# How a Nanobody Meets an Algal SUMO: Reading an Interface Mutation by Mutation

## The target and its site

The target is a small ubiquitin-related modifier (SUMO) from the green algal order Chlamydomonadales, possibly one domain of a longer protein. SUMO proteins are small tags that cells attach to other proteins to regulate them. The binder is a nanobody, a single antibody domain that makes most of its contacts through three loops, CDR1 to CDR3. Both the structures and the outcomes here are computed, not measured, so experiments could tell a different story.

Target sequence: MADVKAEAKAEVINITIKTSDGEVAFKIKKSTKMSKVFAAYAQKKGVPEGHYRFVLDGARIGNDVTAAEIGLEDGDSIDAYVEQLGG

Starting nanobody: QVQLVESGGGVVQAGGSLRLSCAASGSDFRLIVGAWYRQAPGNVRRLVAAIRISGTSANYEDSVRGRFTISRDNAENTVSLQMNSLKPEDTAIYYCNVLAVFTPGGPTYWSWGQGTQVTVSS

Structure prediction before any mutation:
């Protein structure tokens, strides 16, 4: 189907994920699911998926969205924090 | 949850314009993202446009780029979609979708509107 291949060249942006330990840069398409980015980050840090919570603009973002759907822009940073216990 | 009230849909001839509006209400919330999706008959729901409430740029589906403009009014917690140069292929149910947070650093929730029909006749 032609629409399946539409925009195969989706806009690419550079983002960083930051912790107290430093930054990791990612080059992603705006069509990329954030779950893929967060999984790659956890893998790089040697921890299971779900170890971190990810925060954009002071709000925790979920994993079942694309970069476009949450309005990510080139040069944006996402903060990562170890998931807190308790309520 | 955030309650969404959508307005502005209807029937218009090709080449015409419509403005969709989505007002969010609820207790002690902050919007993070505002978006419009659409679903044409027989198709999956697809992103049309999204805007960060704190950001200055927006994301658009390529087929609407240059014709549609998403905007927000942070004081009124409103997200709008100005649709110009409408085409029959823009016919769809349009859904407002917002991401909100209720506690700083806490969980976020997506909320969907009920949808509003836009019909573009040739």
């Amino acid at each position: 189907m032609a629409d399946v291949k539409a925009e195969a060249k989706a806009e690419v942006i550079n983002i960083t994920i930051k912790t107290s330990d430093g930054e990791v840069a990612f080059k992603i398409k705006k069509s990329t699911k954030m779950s893929k980015v967060f999984a790659a980050y956890a893998q790089k840090k040697g921890v299971p998926e779900g170890h971190y919570r990810f925060v954009l603009d002071g709000a925790r973002i979920g994993n079942d969205v694309t970069a476009a759907e949450i309005g990510l822009e080139d040069g944006d940073s996402i903060d990562a924090y170890v998931e807190q216990l308790g309520g | 949850q955030v309650q969404l009230v959508e307005s502005g849909g209807g029937v218009v001839q090709a080449g015409g314009s419509l403005r969709l509006s989505c007002a969010a209400s609820g207790s002690d919330f902050r919007l993070i993202v505002g978006a419009w999706y659409r679903q044409a008959p027989g198709n999956v729901r697809r992103l049309v446009a999204a805007i960060r409430i704190s950001g200055t740029s927006a994301n658009y589906e390529d087929s609407v780029r240059g014709r549609f403009t998403i905007s927000r009014d942070n004081a009124e917690n409103t997200v709008s979609l100005q649709m110009n140069s409408l085409k029959p292929e823009d016919t769809a149910i349009y859904y407002c979708n917002v991401l909100a947070v209720f506690t700083p650093g806490g969980p976020t929730y997506w909320s969907w509107g009920q949808g509003t029909q836009v019909t573009v006749s040739s």

Numbering runs sequentially along each chain, not by an antibody scheme. The site on the target mixes three kinds of surface. Asp57, Glu69, Glu73 and Asp76 are acidic; Leu56, Ala59, Val65, Ala68 and Ile70 are hydrophobic; Lys30 and Arg60 are basic. In the starting model, the binder's Arg52 pairs with target Asp57 and Asp76, while its Trp110 covers target Val65 and Ile70.

Each step below changes the working design, and the changes are kept only if predicted binding improves.

## CDR3 and CDR2 across the site

Step 1 makes two CDR3 mutations, Gly105 to Glu and Thr108 to Lys. The backbone of Gly105 hydrogen-bonds to the backbone of target Gly58. Thr108 packs against target Ala59 and Arg60, and its side chain hydrogen-bonds to the backbone of Arg60. Logged for this pair: predicted affinity for the target worsens, and the working design stays as it is. The model cannot place the new side chains reliably. One likely problem is that Lys108 brings positive charge close to target Arg60.

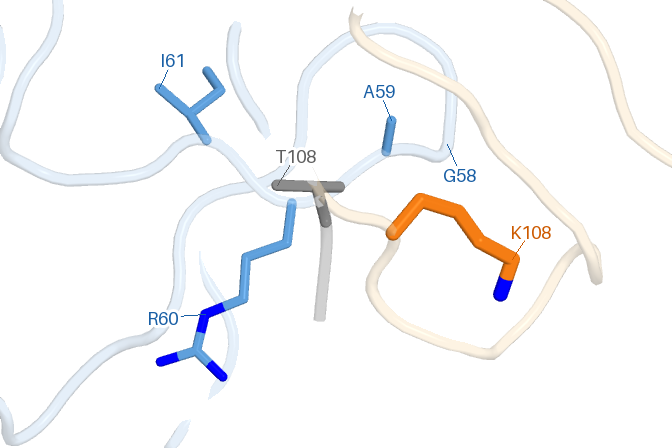
Thr108 to Lys, with the old side chain in gray, the new one in orange and target Gly58, Ala59, Arg60 and Ile61 in blue. Dashes in these pictures mark polar contacts in a single prediction; a bond that most other predictions lack is treated as absent in the text.

Step 2 combines Arg52 to Asn, Ser54 to Lys and Thr108 to Met. Arg52 packs on target Leu56 and Gly71 and forms salt bridges with Asp57 and Asp76; Ser54 hydrogen-bonds to Asp57; Thr108 makes the contacts just described. The triple mutation appears to compromise binding badly, by prediction, and is dropped. No new contacts can be read with confidence. Asn52 is neutral, so the charge pairing with the two aspartates is probably lost.

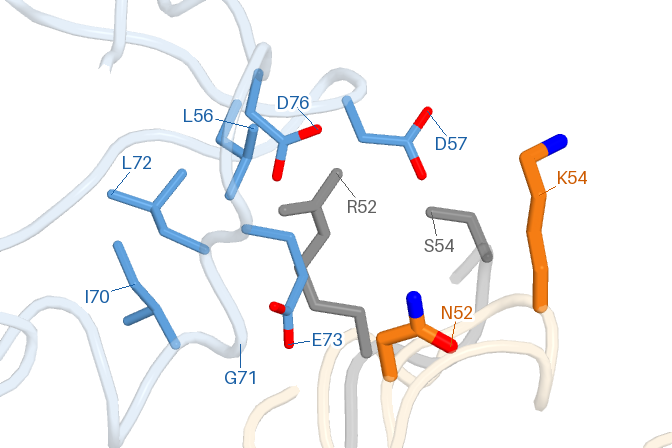
Arg52 to Asn and Ser54 to Lys, with target Leu56, Asp57, Ile70, Gly71, Leu72, Glu73 and Asp76.

Step 3 tries Arg52 to Gly, Ser54 to Gly and Gly105 to Leu. The first two positions serve target Asp57 and its neighbors, and the third offers its backbone to target Gly58. The model estimates that this set greatly diminishes binding, so the working design is unchanged. The new arrangement is again uncertain. Glycine has no side chain to replace the polar contacts of Arg52 and Ser54, a likely part of the loss.

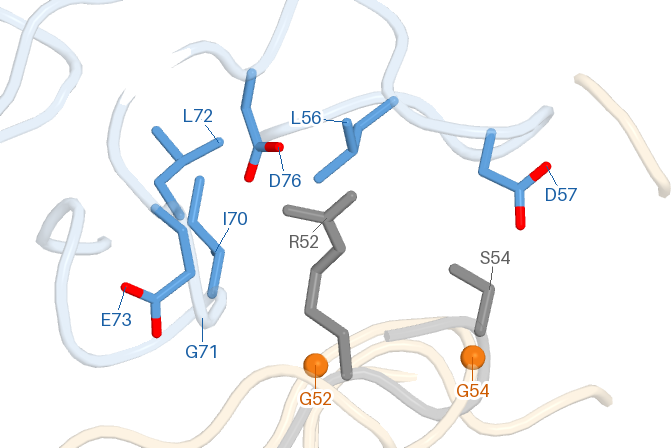
Arg52 to Gly and Ser54 to Gly, with target Leu56, Asp57, Ile70, Gly71, Leu72, Glu73 and Asp76.

Step 4 brings in three aromatics: Arg52 to Tyr, Asn59 to Phe and Val101 to Trp. Asn59 hydrogen-bonds to target Lys30 and packs on Lys30 and Ala68, while Val101 packs on Ala59. This variant probably binds far less strongly, and it is set aside. Its contacts cannot be trusted, but Tyr52 has no positive charge to offer the aspartates, which may well matter more than its added ring.

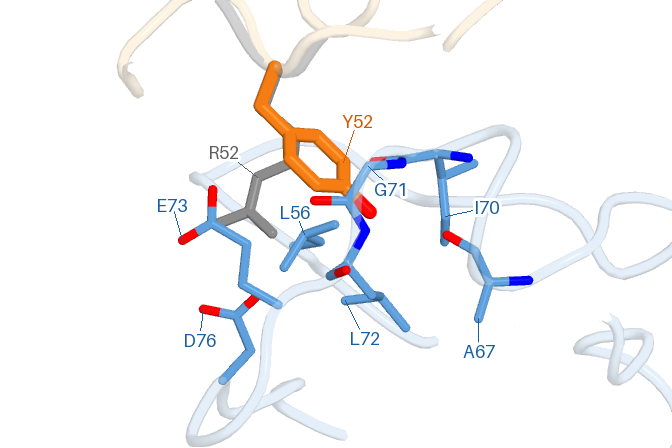
Arg52 to Tyr, laid onto the earlier design's pose, with target Leu56, Ala67, Ile70, Gly71, Leu72, Glu73 and Asp76.

## CDR1 and the hydrophobic contacts

Step 5 moves to CDR1 with Arg30 to Ser and Ile32 to Met. Arg30's side chain hydrogen-bonds to the backbone of target Asp57, and Ile32 packs on Ala59. Logged for the pair: predicted affinity worsens, and neither mutation is kept. The new contacts are unresolved. Ser30 is much shorter than arginine and may not reach the same partner, though the step cannot separate its effect from that of Met32.

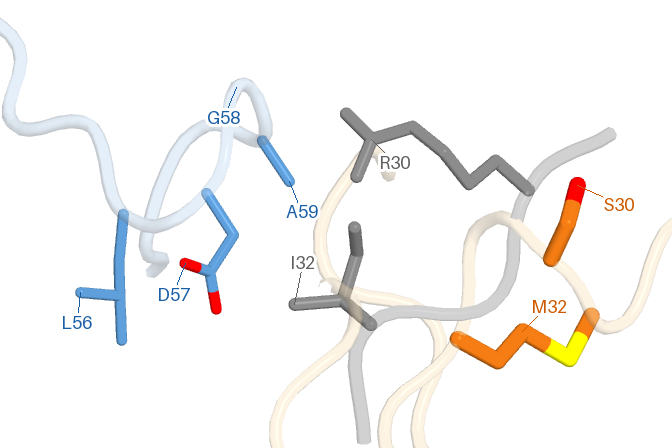
Arg30 to Ser and Ile32 to Met, with target Leu56, Asp57, Gly58 and Ala59.

Step 6 joins Arg52 to Ser, Pro104 to Phe and Trp110 to Phe. Arg52 has its salt bridges to target Asp57 and Asp76, Pro104 only grazes Gly58, and Trp110 packs on Val65 and Ile70. Together these mutations appear to compromise predicted binding severely, and the working design stands. The model settles on no dependable contacts. Ser52 is short and uncharged, so it probably cannot stand in for arginine here.

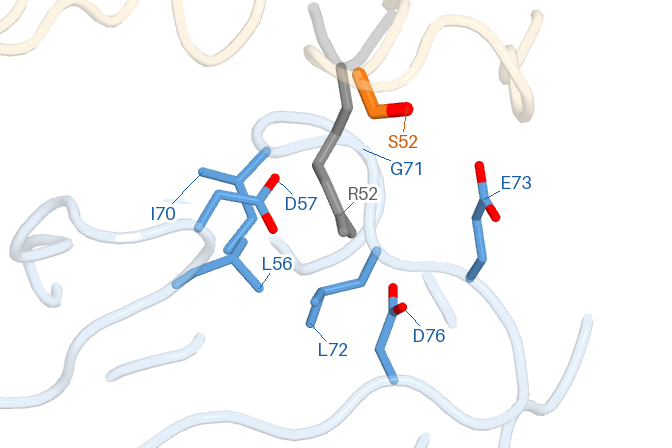
Arg52 to Ser, laid onto the earlier design's pose, with target Leu56, Asp57, Ile70, Gly71, Leu72, Glu73 and Asp76.

Step 7 pairs Asn59 to Arg with Trp110 to Ile. Asn59 touches target Lys30 and Ala68, and Trp110 lies on Val65 and Ile70. The model estimates that the pair diminishes binding, so both positions keep their original residues. No new contact is well defined. Arg59 would put a second positive charge near target Lys30, a plausible source of repulsion.

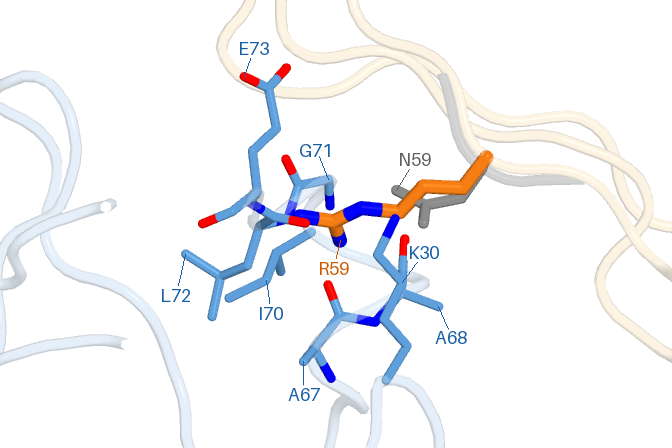
Asn59 to Arg, laid onto the earlier design's pose, with target Lys30, Ala67, Ala68, Ile70, Gly71, Leu72 and Glu73.

## The CDR2 tip and the Arg60 edge

Step 8 changes Gly55 to Lys and Thr108 to Ser. Gly55 has no steady contact with the target, while Thr108 packs on target Ala59 and Arg60 and hydrogen-bonds to the backbone of Arg60. This variant probably binds far more strongly, and both mutations enter the working design. Lys55 forms a salt bridge with target Asp76; Ser108 keeps the hydrogen bond but loses the packing. The added opposite charge likely helps, although neither mutation is tested alone.

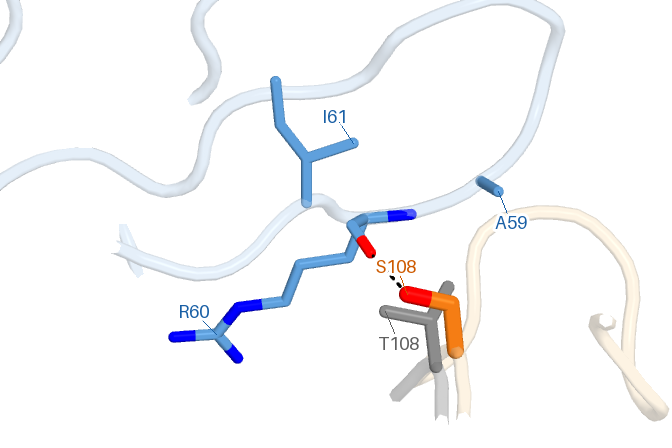
Thr108 to Ser, with target Ala59, Arg60 and Ile61.

Step 9 makes three CDR3 mutations: Thr103 to Ile, Ser108 to Thr and Tyr109 to Arg. Ser108 hydrogen-bonds to the backbone of target Arg60; the other two residues make no steady contact. Logged for this trio: predicted affinity worsens, and Ser108 stays. Thr108 keeps the hydrogen bond and regains packing on Ala59 and Arg60, while Ile103 and Arg109 still touch nothing steadily. The contacts therefore do not explain the decline.

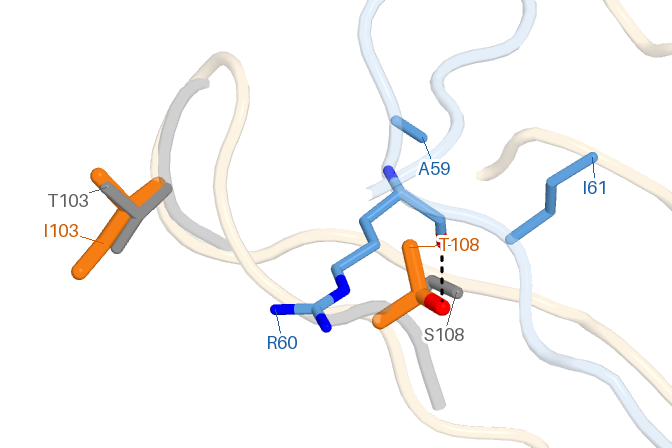
Ser108 to Thr and Thr103 to Ile, with target Ala59, Arg60 and Ile61.

Step 10 returns to CDR2 with Arg52 to Tyr, Ser57 to Thr and Asn59 to His. In the working design Arg52 also hydrogen-bonds to the backbone of target Gly71, Ser57 hydrogen-bonds to Glu73, and Asn59 reaches Lys30, Ala68 and the backbone of Leu72. The trio appears to compromise binding heavily, by prediction, and is not carried forward. The new contacts are unclear. As in step 4, the loss of arginine's charge at 52 is a likely contributor.

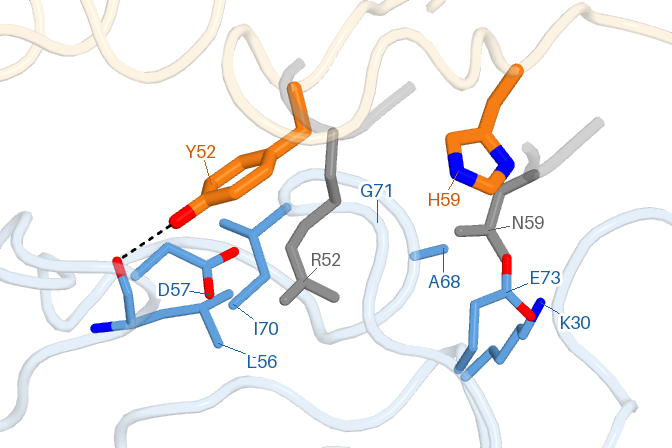
Arg52 to Tyr and Asn59 to His, with target Lys30, Leu56, Asp57, Ala68, Ile70, Gly71 and Glu73.

## Around Ala59 and the neighboring acids

Step 11 tests Ile32 to Leu with Ser108 to Thr. Ile32 packs on target Ala59, and Ser108 hydrogen-bonds to the backbone of Arg60. The model estimates that the pair diminishes binding, so the working design keeps Ile32 and Ser108. Leu32 and Thr108 hold those same contacts, but two unmutated residues lose theirs: Arg30 its hydrogen bond to the backbone of Asp57, and Val101 its packing on Ala59. Those losses probably account for some of the drop.

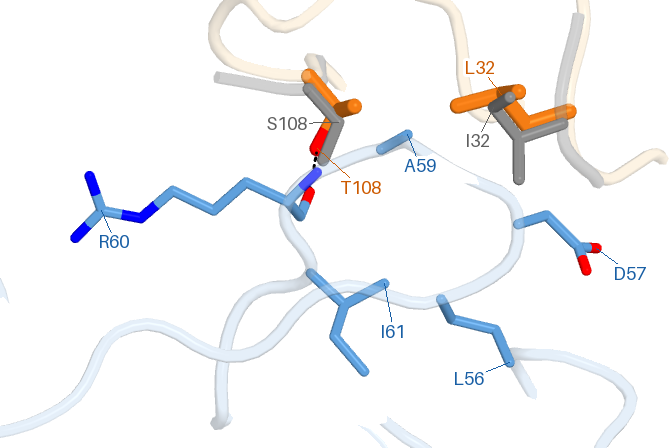
Ser108 to Thr and Ile32 to Leu, with target Leu56, Asp57, Ala59, Arg60 and Ile61.

Step 12 pairs Ile32 to Gln with Ser54 to Asn. Ile32 packs on target Ala59, and Ser54 hydrogen-bonds to Asp57. This variant probably binds far less strongly, and it is dropped. Gln32 still packs on Ala59 and hydrogen-bonds to the backbone of Asp57, but Arg30 loses its own bond there and Asn54 has no steady contact. Asn59 gains a hydrogen bond to the backbone of Gly71. The lost bond between residue 54 and Asp57 may be part of the cost.

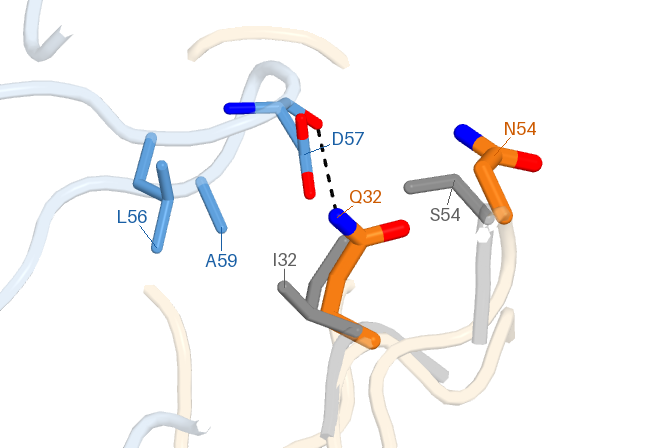
Ile32 to Gln and Ser54 to Asn, with target Leu56, Asp57 and Ala59.

Step 13 combines Arg52 to Met with Gly106 to Asp. Arg52 holds target Asp57, Asp76 and Gly71, while Gly106 lies at the fringe of Ala59 and Arg60. Logged for the pair: predicted affinity worsens, and the working design remains. Met52 still packs on Leu56 and Gly71 but has neither salt bridge nor hydrogen bond; Asp106 makes only marginal contact with Arg60. Methionine seems to replace arginine's bulk without its charge.

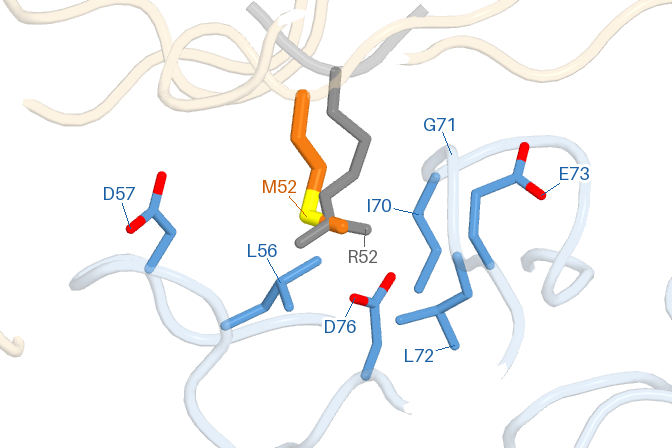
Arg52 to Met, with target Leu56, Asp57, Ile70, Gly71, Leu72, Glu73 and Asp76.

Step 14 changes Ile32 to Val and Thr103 to Leu. Ile32 packs on target Ala59, and Thr103 has no steady contact. The pair appears to boost binding, by prediction, and both mutations join the working design. Val32 keeps the packing on Ala59, Leu103 still lacks a steady partner, and the unmutated Leu99 now packs on Ala59 too. That extra hydrophobic contact is a reasonable explanation, but the step does not say which mutation matters.

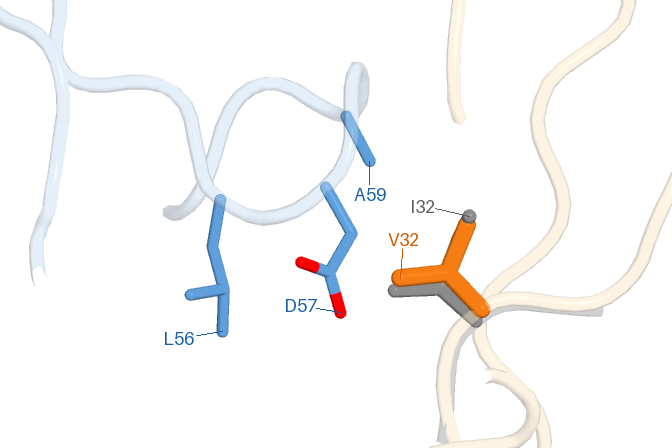
Ile32 to Val, with target Leu56, Asp57 and Ala59.

## From Arg52 to the CDR3 contacts

Step 15 makes Arg52 to Gln and Leu103 to Tyr. Arg52 has its salt bridges, packing and backbone hydrogen bond; Leu103 has no steady contact. The model estimates that the pair does not noticeably change binding, so the working design keeps Arg52 and Leu103. Gln52 still packs on target Leu56 and Gly71 and hydrogen-bonds to Asp76 and the backbone of Gly71. Ser54 loses Asp57, but Arg30 gains a salt bridge with it and Asn59 packs on Gly71. These gains may offset the lost charge at 52.

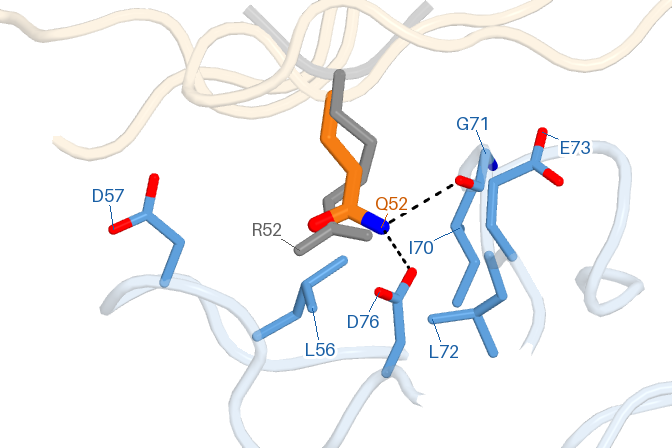
Arg52 to Gln, with target Leu56, Asp57, Ile70, Gly71, Leu72, Glu73 and Asp76.

Step 16 pairs Val33 to Ala with Arg52 to Asn. Val33 packs on target Ile70, next to the region Arg52 holds. This variant probably binds far less strongly, and neither mutation is kept. The new contacts are not reliable. Ala33 offers less hydrophobic surface and Asn52 no charge, so both changes may contribute.

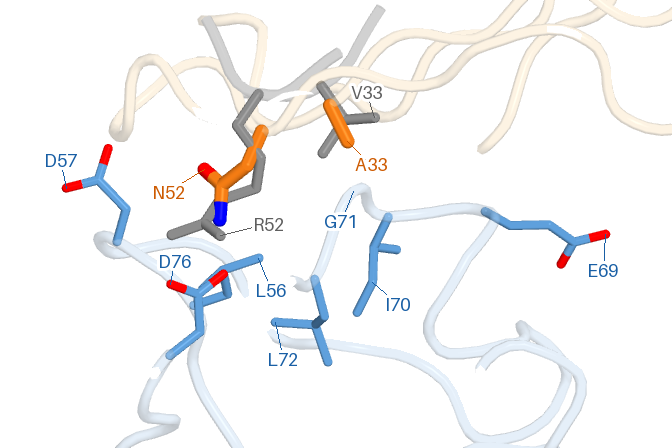
Arg52 to Asn and Val33 to Ala, with target Leu56, Asp57, Glu69, Ile70, Gly71, Leu72 and Asp76.

Step 17 changes Ile53 to Met, Ala58 to Gly and Phe102 to Asn. Ala58 only brushes target Glu73, and the other two have no steady contact. Logged for the trio: predicted affinity improves, and all three mutations are carried forward. The mutated positions gain no steady contacts. Nearby, Lys55 adds a salt bridge with Glu73 while Asn59 loses Lys30. The new charge pair may help, but what each mutation does remains open.

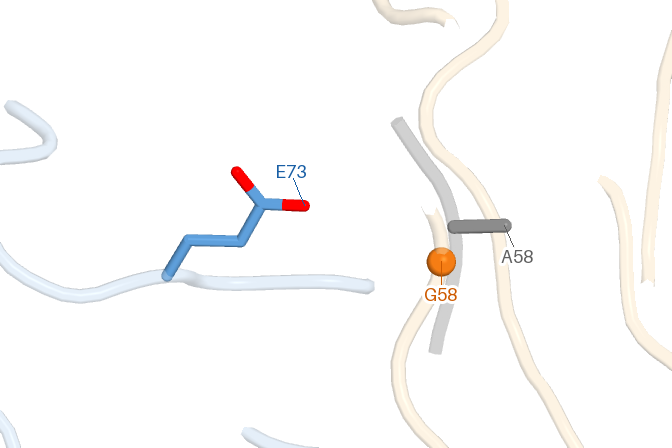
Ala58 to Gly, with target Glu73.

Step 18 tries Leu99 to Arg and Ser108 to Asp. Leu99 packs on target Ala59; Ser108 packs there too and hydrogen-bonds to the backbone of Arg60. The pair appears to compromise predicted binding strongly, so the working design keeps both residues. Asp108 retains Ser108's contacts, and Arg99 hydrogen-bonds to the backbone of Arg60 but no longer packs on Ala59. Elsewhere Asn59 regains its bond to Lys30, while Arg52 loses Gly71 and Ser57 loses Glu73. Trading a hydrophobic contact for a charge near Arg60 is probably unfavorable.

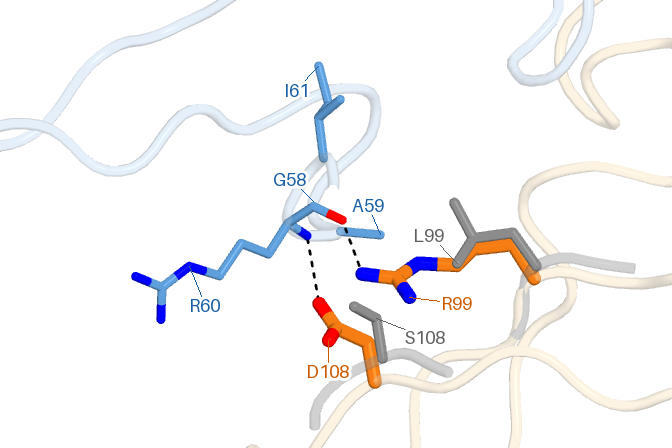
Ser108 to Asp and Leu99 to Arg, with target Gly58, Ala59, Arg60 and Ile61.

## The finished interface and what this target wants

The best design overall is the one from step 17, predicted to bind far more strongly than the start. It carries Ile32 to Val, Ile53 to Met, Gly55 to Lys, Ala58 to Gly, Phe102 to Asn, Thr103 to Leu and Thr108 to Ser.

Final design: QVQLVESGGGVVQAGGSLRLSCAASGSDFRLVVGAWYRQAPGNVRRLVAAIRMSKTSGNYEDSVRGRFTISRDNAENTVSLQMNSLKPEDTAIYYCNVLAVNLPGGPSYWSWGQGTQVTVSS

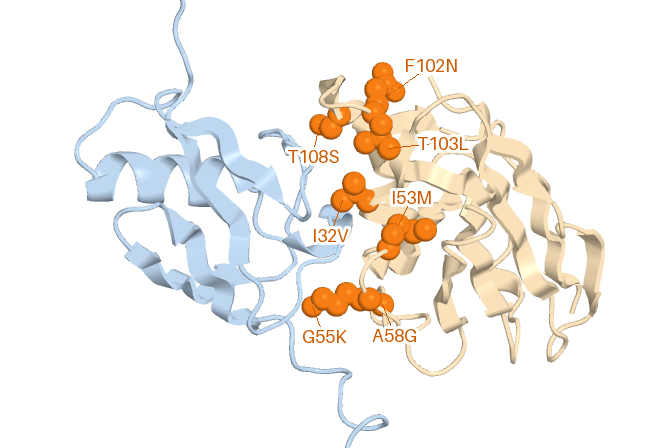
The whole final complex, with the target in pale blue, the binder in pale orange and the side chains that differ from the start as orange spheres.

The predictions favor positive charge facing the target's acids. Arg52 is the center of this: Asn, Gly, Tyr, Ser and Met there all come with losses, always alongside other mutations, and only Gln holds level, in a design where Arg30 gains a salt bridge. Lys55 adds pairing with target Asp76 and Glu73. Ser54 is best left alone, since every set that changes it does much worse.

Around target Ala59, the predictions favor modest hydrophobic side chains: Val32, Leu99 and Val101. Met, Leu or Gln at 32, Arg at 99 and Trp at 101 all appear in weaker variants. At 108, a small serine that hydrogen-bonds to the backbone of Arg60 does best; Lys, Met, Asp and even Thr accompany losses. On target Val65 and Ile70, Trp110 and Val33 are worth keeping, as smaller replacements occur only in weaker sets.

Asn59 calls for more caution. Phe, Arg and His there all come with losses, yet the best design does without its contact to Lys30. What to avoid, then, is uncharged residues at 52, extra positive charge beside Lys30 or Arg60, and acids near the target's own: the binder's Asp62 already sits close to target Glu11. Because nearly every lesson comes from mutations made together, single changes would be the natural way to test them.